Side-chain swaps in an antibody Fv against a DUF1033 family protein

Target, a DUF1033 family protein (residues written without a prefix): MYEVVYMKADFEPWWMFEEWREYSVTSKTFTDSQSMQEHLQQLIEEMLPQFDYYEHRKGCFHAFWSDSEKHYCEGCEGDSQIYHGIIVLFNDRPNLS

Starting Fv (heavy chain H: and light chain L:, each numbered sequentially): VH: QVQLVQSGGGVVQPGRSLKLSCLASGYTYIVVHSNWVKQRPGRGLEWIGRIFEVKDKTHYNQDFKDRFTISRDKSKNTLYLQMNSLRPEDTAVYYCARENIVGIADWGQGTLVTVSS VL: DIQMTQSPSTLSASVGDRVTITCKASENINGDVSWYQQKPGKAPKLLIYGDDILHTGVPSRFSGSGSGTDFTLTISSLQPDDFATYYCGQDSVFTATFGQGTKVEVK

The two are predicted to dock like this:
Amino acid sequence: MYEVVYMKADFEPWWMFEEWREYSVTSKTFTDSQSMQEHLQQLIEEMLPQFDYYEHRKGCFHAFWSDSEKHYCEGCEGDSQIYHGIIVLFNDRPNLS
Amino acid sequence: QVQLVQSGGGVVQPGRSLKLSCLASGYTYIVVHSNWVKQRPGRGLEWIGRIFEVKDKTHYNQDFKDRFTISRDKSKNTLYLQMNSLRPEDTAVYYCARENIVGIADWGQGTLVTVSS
Amino acid sequence: DIQMTQSPSTLSASVGDRVTITCKASENINGDVSWYQQKPGKAPKLLIYGDDILHTGVPSRFSGSGSGTDFTLTISSLQPDDFATYYCGQDSVFTATFGQGTKVEVK
Repeated sequence: MYEVVYMKADFEPWWMFEEWREYSVTSKTFTDSQSMQEHLQQLIEEMLPQFDYYEHRKGCFHAFWSDSEKHYCEGCEGDSQIYHGIIVLFNDRPNLS
Repeated sequence: QVQLVQSGGGVVQPGRSLKLSCLASGYTYIVVHSNWVKQRPGRGLEWIGRIFEVKDKTHYNQDFKDRFTISRDKSKNTLYLQMNSLRPEDTAVYYCARENIVGIADWGQGTLVTVSS
Repeated sequence: DIQMTQSPSTLSASVGDRVTITCKASENINGDVSWYQQKPGKAPKLLIYGDDILHTGVPSRFSGSGSGTDFTLTISSLQPDDFATYYCGQDSVFTATFGQGTKVEVK
């Protein structure tokens, strides 16, 4: 079972901090790799023009951001960068293939 | 399948300029960045810079940014490297290389530039 | 900028040998190391990305490992086609860096 998760957080998706699913905005599940990859490609193609920067890790983590999208972090006494993330999972684990 | 076909190299005198081309065709996946990489004879790989394809945003190795400019023509699907004020140490093979969502997977065949008096 | 320091610079080996090449990053990196193979007169070829993920079509005798600052490329049983120069690389949105290269040559 493949899952493509779209998330929004003040950290990059590849850190997968313990409560990372609390930052999930949407997700979609797939039974086969080809359908999952077609959805992922479409999602990435739609997101690339919306942001200034893109970075990827391990073929299953994707981060999109712009310098202008930040939130003040009172605990840090400064701005935190907002990241739009995609995580691709297979059986609830990162899809490392 | 992706092919990167390079052209524009040759022998030039020091102080002159040269523009390299890299024509892309046949892609079936997302291209994120396009890179230029230098390799002097018998030496390792040296990154020159890249262009973020969707936004035309460039980043450079500081060693090259004042003399080399990366650009592209979307309509011709062609990447360029403009090299100015050429020096003998710029004698090298120059590669274009395209980055997909896993890494820098597609490389051109390389273009030899020789800078000699 | 992140510096990638590769060792050894040259390695002599025989067919069937287990070959290990190391690469050290100047700062902690996560999932950002790639390995490349280059033969004389040819462009580099991507072998491994994301520290340890095998690129499509690359033989299973190649593997990557490591984390933090220390990374390794291993060839479990060297084949005649594997005599080449190997580079590690680090890639971020702003910069990319390559190691100095390791030439694997016939003993």

Every structure here, and every gain, loss or tie, is computed rather than measured.

Step 1. If H:F52V/L:S92G is made, the Fv is predicted to bind far worse than the starting design. H:F52 rests against L48, D52 and Y54, while L:S92 only grazes E55. The variant cannot be placed reliably on the target, so the lost aromatic ring is only a suspect. The starting design stays.

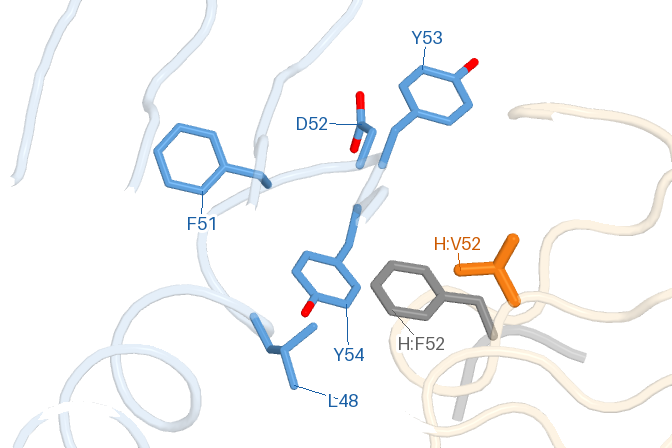
H:F52V beside L48, D52 and Y54, with the old side chain in gray, the new one in orange and target residues in blue. Only one of the repeated predictions is pictured each time, with dashes for its possible hydrogen bonds; the text goes by what most predictions agree on, which may be fewer bonds.

Step 2. In predicted binding, L:S92A leaves the Fv on par with the starting design. Alanine brushes E55 just as serine does, and H:V32 picks up contact with L48. The serine hydroxyl seems to contribute little, and the swap is not kept.

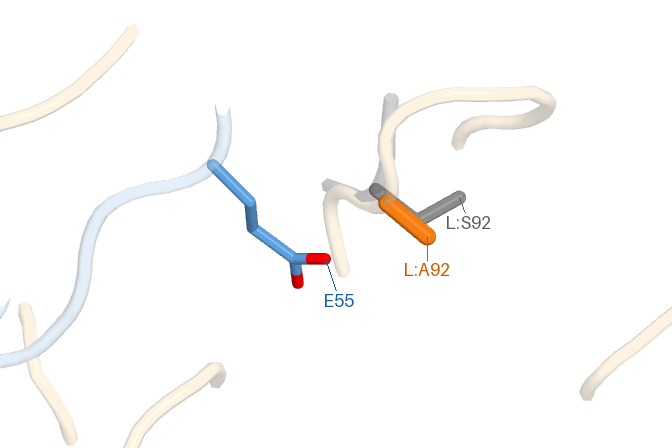
L:S92A near target residue E55.

Step 3. For H:K55H, the computed verdict is an equivalent binder. Lysine lies against P49 and hydrogen-bonds to its backbone. Histidine bonds to the F51 backbone instead and touches P49, F51 and D52, while H:F52 loses D52. This looks like an even trade, and lysine stays.

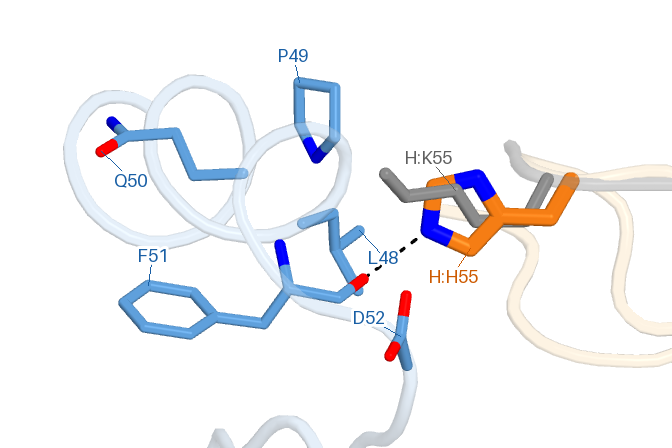
H:K55H alongside P49, F51 and D52.

Step 4. Under L:D91Y/L:V93T, predicted affinity moves upward. L:Y91 skims E55 and R57, where aspartate skimmed E55, and L:T93 keeps valine's contact with W65 but gives up Y53. Elsewhere, H:R50 forms a salt bridge with E55, H:H33 meets Y54, H:H59 meets Y53, and L:D32 no longer sits close to E55. Less negative charge around E55 may be the benefit, though neither swap is tested alone. Both are carried forward.

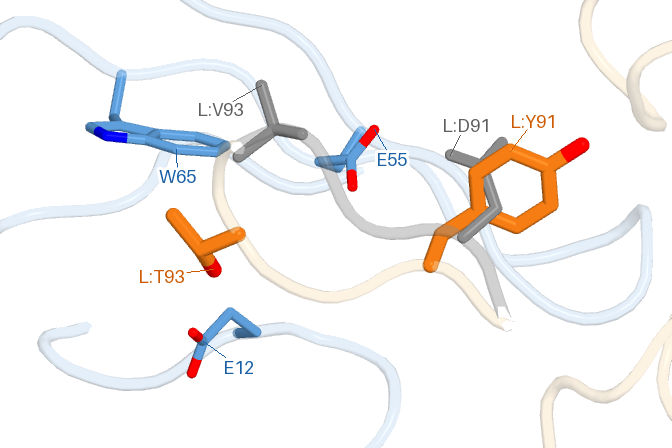
L:D91Y/L:V93T with E12, E55 and W65, the old binder overlaid on the new pose.

Step 5. With H:H59R/L:D51Y, the Fv is expected to bind worse than the best design so far. H:H59 leans on Y53, whereas arginine finds no lasting partner. L:Y51 lies against K58, which aspartate hardly reached, but this apparently cannot offset losing the histidine contact, a negative charge near K58, or both. Neither is kept.

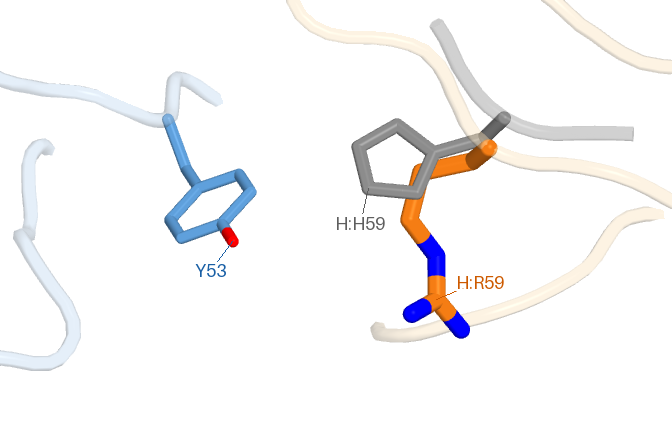
H:H59R near target residue Y53.

Step 6. In modelled binding, L:N30D makes the Fv superior to the best design so far. Asparagine touches W14 and W15 and hydrogen-bonds to the W14 backbone. Aspartate keeps W15 and forms a salt bridge with R57, a charge pair that seems worth more than the W14 contacts. The swap is carried forward.

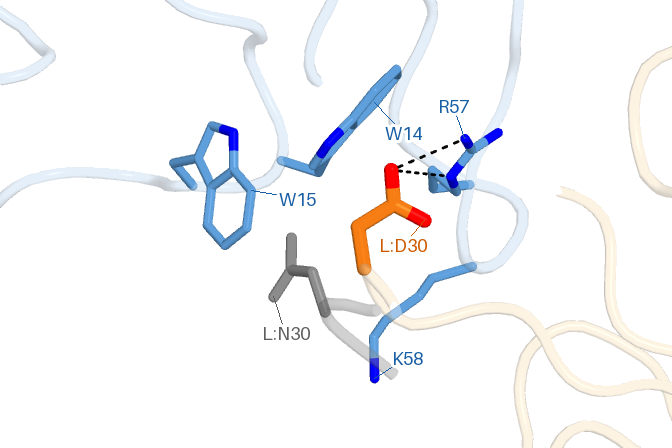
L:N30D among W14, W15 and R57.

Step 7. For H:Y29T/H:E99L, the predicted verdict is a severely impaired binder. Neither residue at H:29 holds a target contact. H:E99 hydrogen-bonds to H56, despite lying near the like-charged E55, and leucine's side chain cannot make that bond. H:I30 also loses Q41 and I44, and the H:R50 bridge to E55 breaks. Either swap could contribute, and both are dropped.

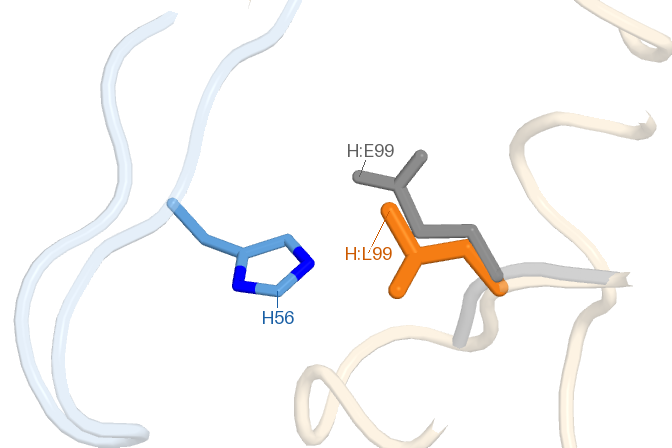
H:E99L near target residue H56.

Step 8. Under L:S92R/L:F94W, computed affinity falls sharply. L:F94 nestles against Y53 and W65, but tryptophan holds neither, perhaps because it is too large. L:R92 only grazes E55. H:K55 and H:K57 also lose interactions with D52, and L:D32 trades its bond to the K58 backbone for a salt bridge with R57. The pair is discarded.

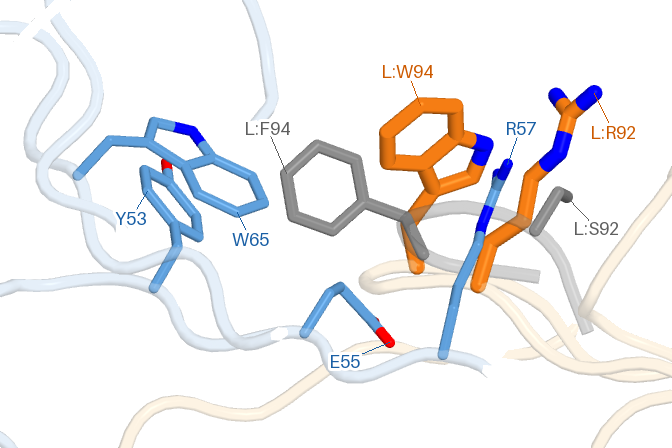
L:S92R/L:F94W with Y53, E55, R57 and W65.

Step 9. If L:D30I is made, the Fv is predicted to bind worse. Isoleucine covers W14 and W15 and bonds to R57 through its backbone, but cannot form aspartate's salt bridge. L:D32 takes up that pairing while coming close to E55 and releasing the K58 backbone, and H:R50 loses its bridge to E55. Charge seems more useful here than hydrophobic surface, and aspartate stays.

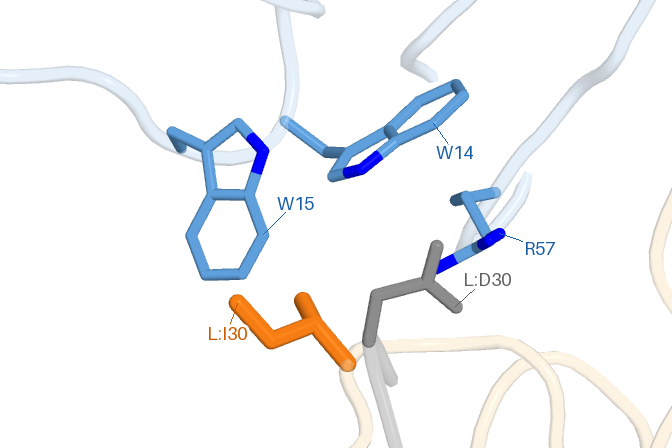
L:D30I beside W14, W15 and R57.

Step 10. In predicted binding, L:G50L makes the Fv far inferior to the best design so far. Glycine scarcely meets K58, while leucine presses against K58 and G59. L:I53 exchanges K58 for S97, L:D30 loses W15, and the H:N100 backbone loses its bond to H56. The added bulk probably disturbs the surrounding fit, and glycine is retained.

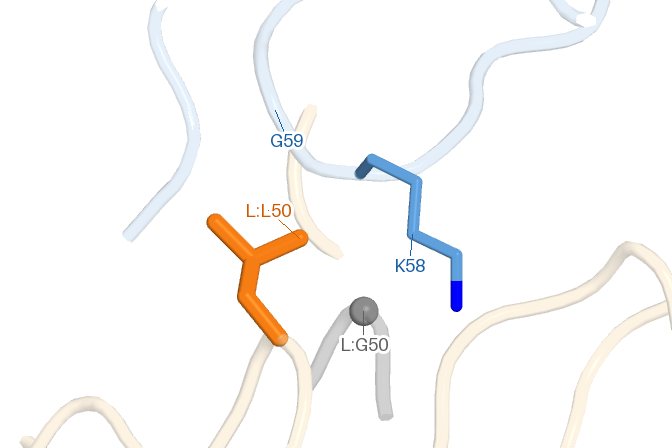
L:G50L next to K58 and G59.

Step 11. For H:F52R/L:I53T, the computed verdict is an impaired binder. Arginine keeps phenylalanine's contacts with L48, D52 and Y53 and hydrogen-bonds to the backbones of L48, F51 and D52, but loses Y54. L:T53 touches S97 where isoleucine covered K58 and L96, and a salt bridge from H:K55 to D52 disappears. The new hydrogen bonds apparently do not repay the lost packing, and neither swap is kept.

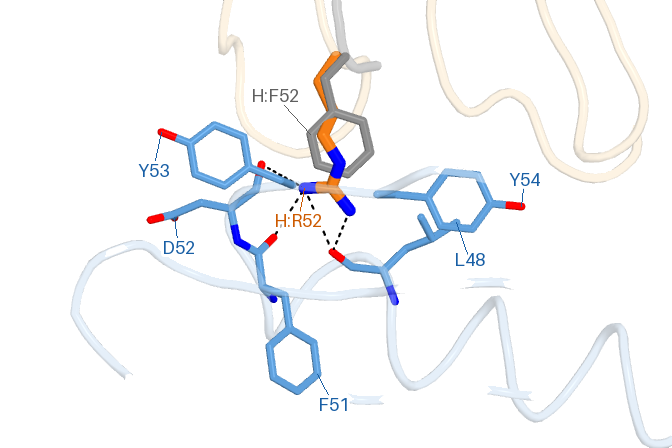
H:F52R with L48, F51, D52, Y53 and Y54.

Step 12. Under H:Y29N, predicted affinity hardly moves. Neither side chain engages the target steadily. The H:K55 bridge to D52 is lost here too, which suggests that it matters little by itself. Tyrosine stays.

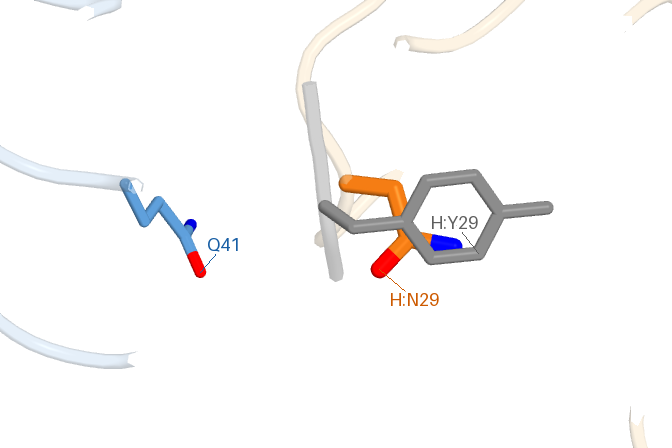
H:Y29N with target residue Q41.

Step 13. With H:R50N/H:V102Y, the Fv is expected to bind worse. Asparagine gives up the salt bridge to E55 and finds no replacement. H:Y102 rests on G59, where valine only brushed H56 and G59. L:T93 gains hydrogen bonds to Y54 and E55 but leaves W65, and L:D32 releases the K58 backbone. The missing charge pair is a plausible, unproven cause, and both swaps are dropped.

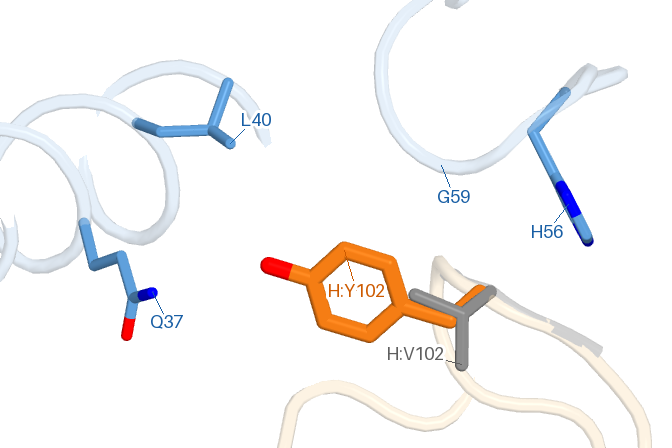
H:V102Y with Q37, L40, H56 and G59.

Step 14. In modelled binding, H:H33K/H:V102I makes the Fv inferior to the best design so far. H:H33 lies against Y54, whereas lysine pairs with E55, which H:R50 then loses. H:V32 leaves L48 and H:F52 leaves D52, while H:I102 remains as peripheral as valine. The variant seems to sacrifice packing merely to exchange one salt bridge for another, and it is set aside.

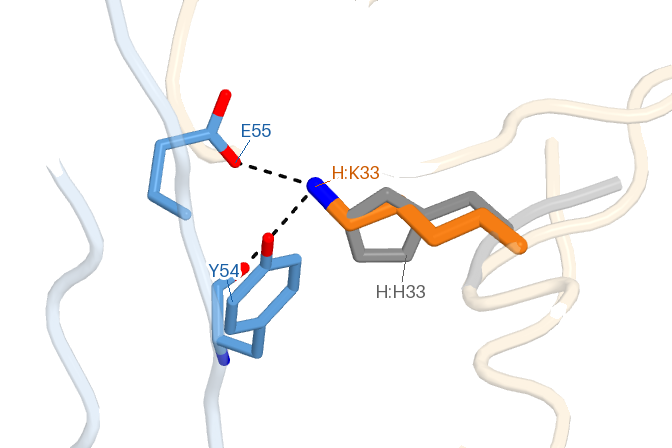
H:H33K beside Y54 and E55.

Step 15. For L:S92R alone, the predicted verdict is a severely impaired binder. Serine lightly touches E55 and R57, while arginine brings a positive charge close to R57, probably causing repulsion. L:D30 loses W15, and L:D32 again trades the K58 backbone for a bridge to R57. This swap could by itself explain step 8, leaving the cost of L:F94W unknown. Serine stays.

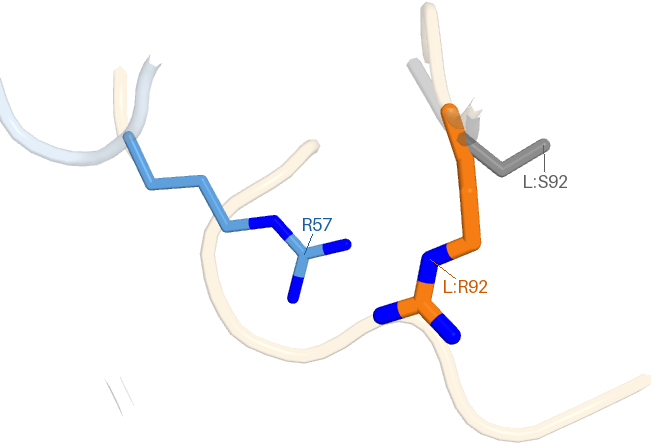
L:S92R near target residue R57.

Step 16. Under H:K57M/L:F94T, computed affinity drops steeply. Methionine keeps lysine's contact with D52 but loses Y53, and threonine loses phenylalanine's hold on Y53 and W65. The H:N100 bond to H56 also goes. Uncovering the target's aromatic residues is the likely cost, though each swap's share is unclear. Neither is kept.

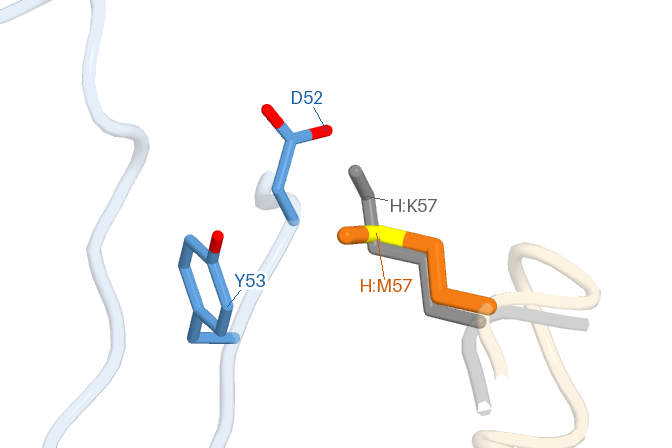
H:K57M alongside D52 and Y53.

Step 17. If H:V54Y/L:H55Y is made, the Fv is predicted to bind better. H:Y54 sits on L48 and P49 as valine does, and neither residue at L:55 has a lasting target contact. H:K55 shifts from P49 toward D52, and H:N100 loses its bond to H56. The larger ring at H:54 may cover the nonpolar patch more fully, but the contacts do not clearly explain the gain. Both swaps are carried forward.

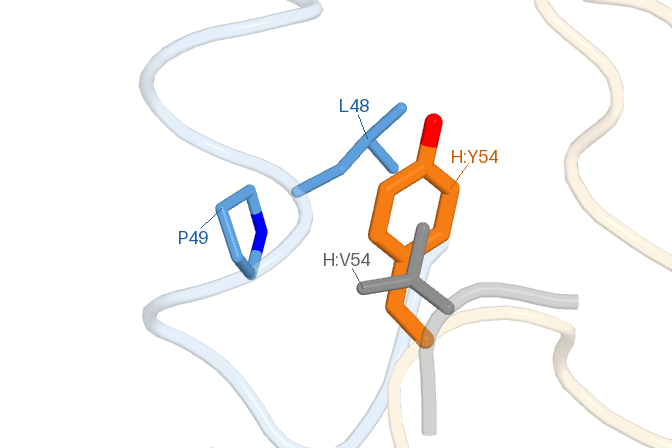
H:V54Y beside L48 and P49.

The best design overall carries H:V54Y/L:N30D/L:H55Y/L:D91Y/L:V93T and is predicted to bind far better than the starting Fv, with a confidently modelled interface.

Final Fv: VH: QVQLVQSGGGVVQPGRSLKLSCLASGYTYIVVHSNWVKQRPGRGLEWIGRIFEYKDKTHYNQDFKDRFTISRDKSKNTLYLQMNSLRPEDTAVYYCARENIVGIADWGQGTLVTVSS VL: DIQMTQSPSTLSASVGDRVTITCKASENIDGDVSWYQQKPGKAPKLLIYGDDILYTGVPSRFSGSGSGTDFTLTISSLQPDDFATYYCGQYSTFTATFGQGTKVEVK

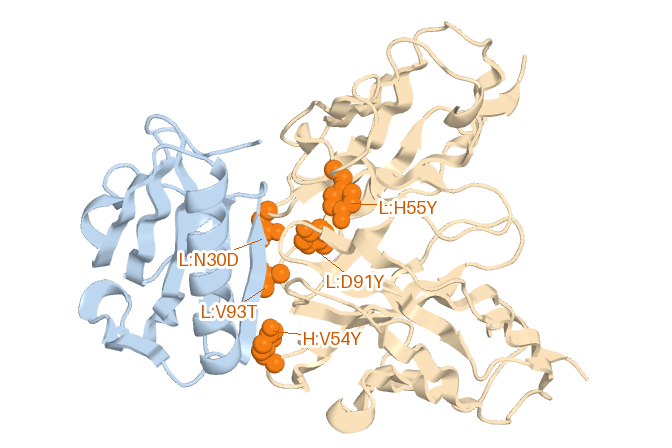
The whole final complex, with the target in pale blue, the binder in pale orange and side chains that differ from the start as orange spheres.

Against this target, the predictions favor nonpolar and aromatic cover over L48, P49, Y53, Y54 and W65. Rings at H:F52, H:Y54, H:H33, H:H59 and L:F94 supply much of it, although the evidence for each comes from paired swaps. H:I30 and H:I101, never varied, extend the packing to I44, and L:I53 covers K58 and L96.

They also favor matched polar partners from E55 to K58: positive H:R50 for E55, hydrogen-bonding H:E99 for H56, and negative L:D30 and L:D51 near R57 and K58. The preference for aspartate at L:30 rests on single swaps, though in the final model it bonds to R57 through its backbone rather than by a salt bridge. The uncharged L:Y91 and L:T93 are favored as a pair.

The clearest things to avoid are arginine at L:92, beside R57, and a bulky side chain such as leucine at L:50. Every variant that breaks the H:R50 bridge to E55 is also predicted to bind worse, and extra hydrogen bonds seem to be poor compensation when established packing or charge pairing is given up.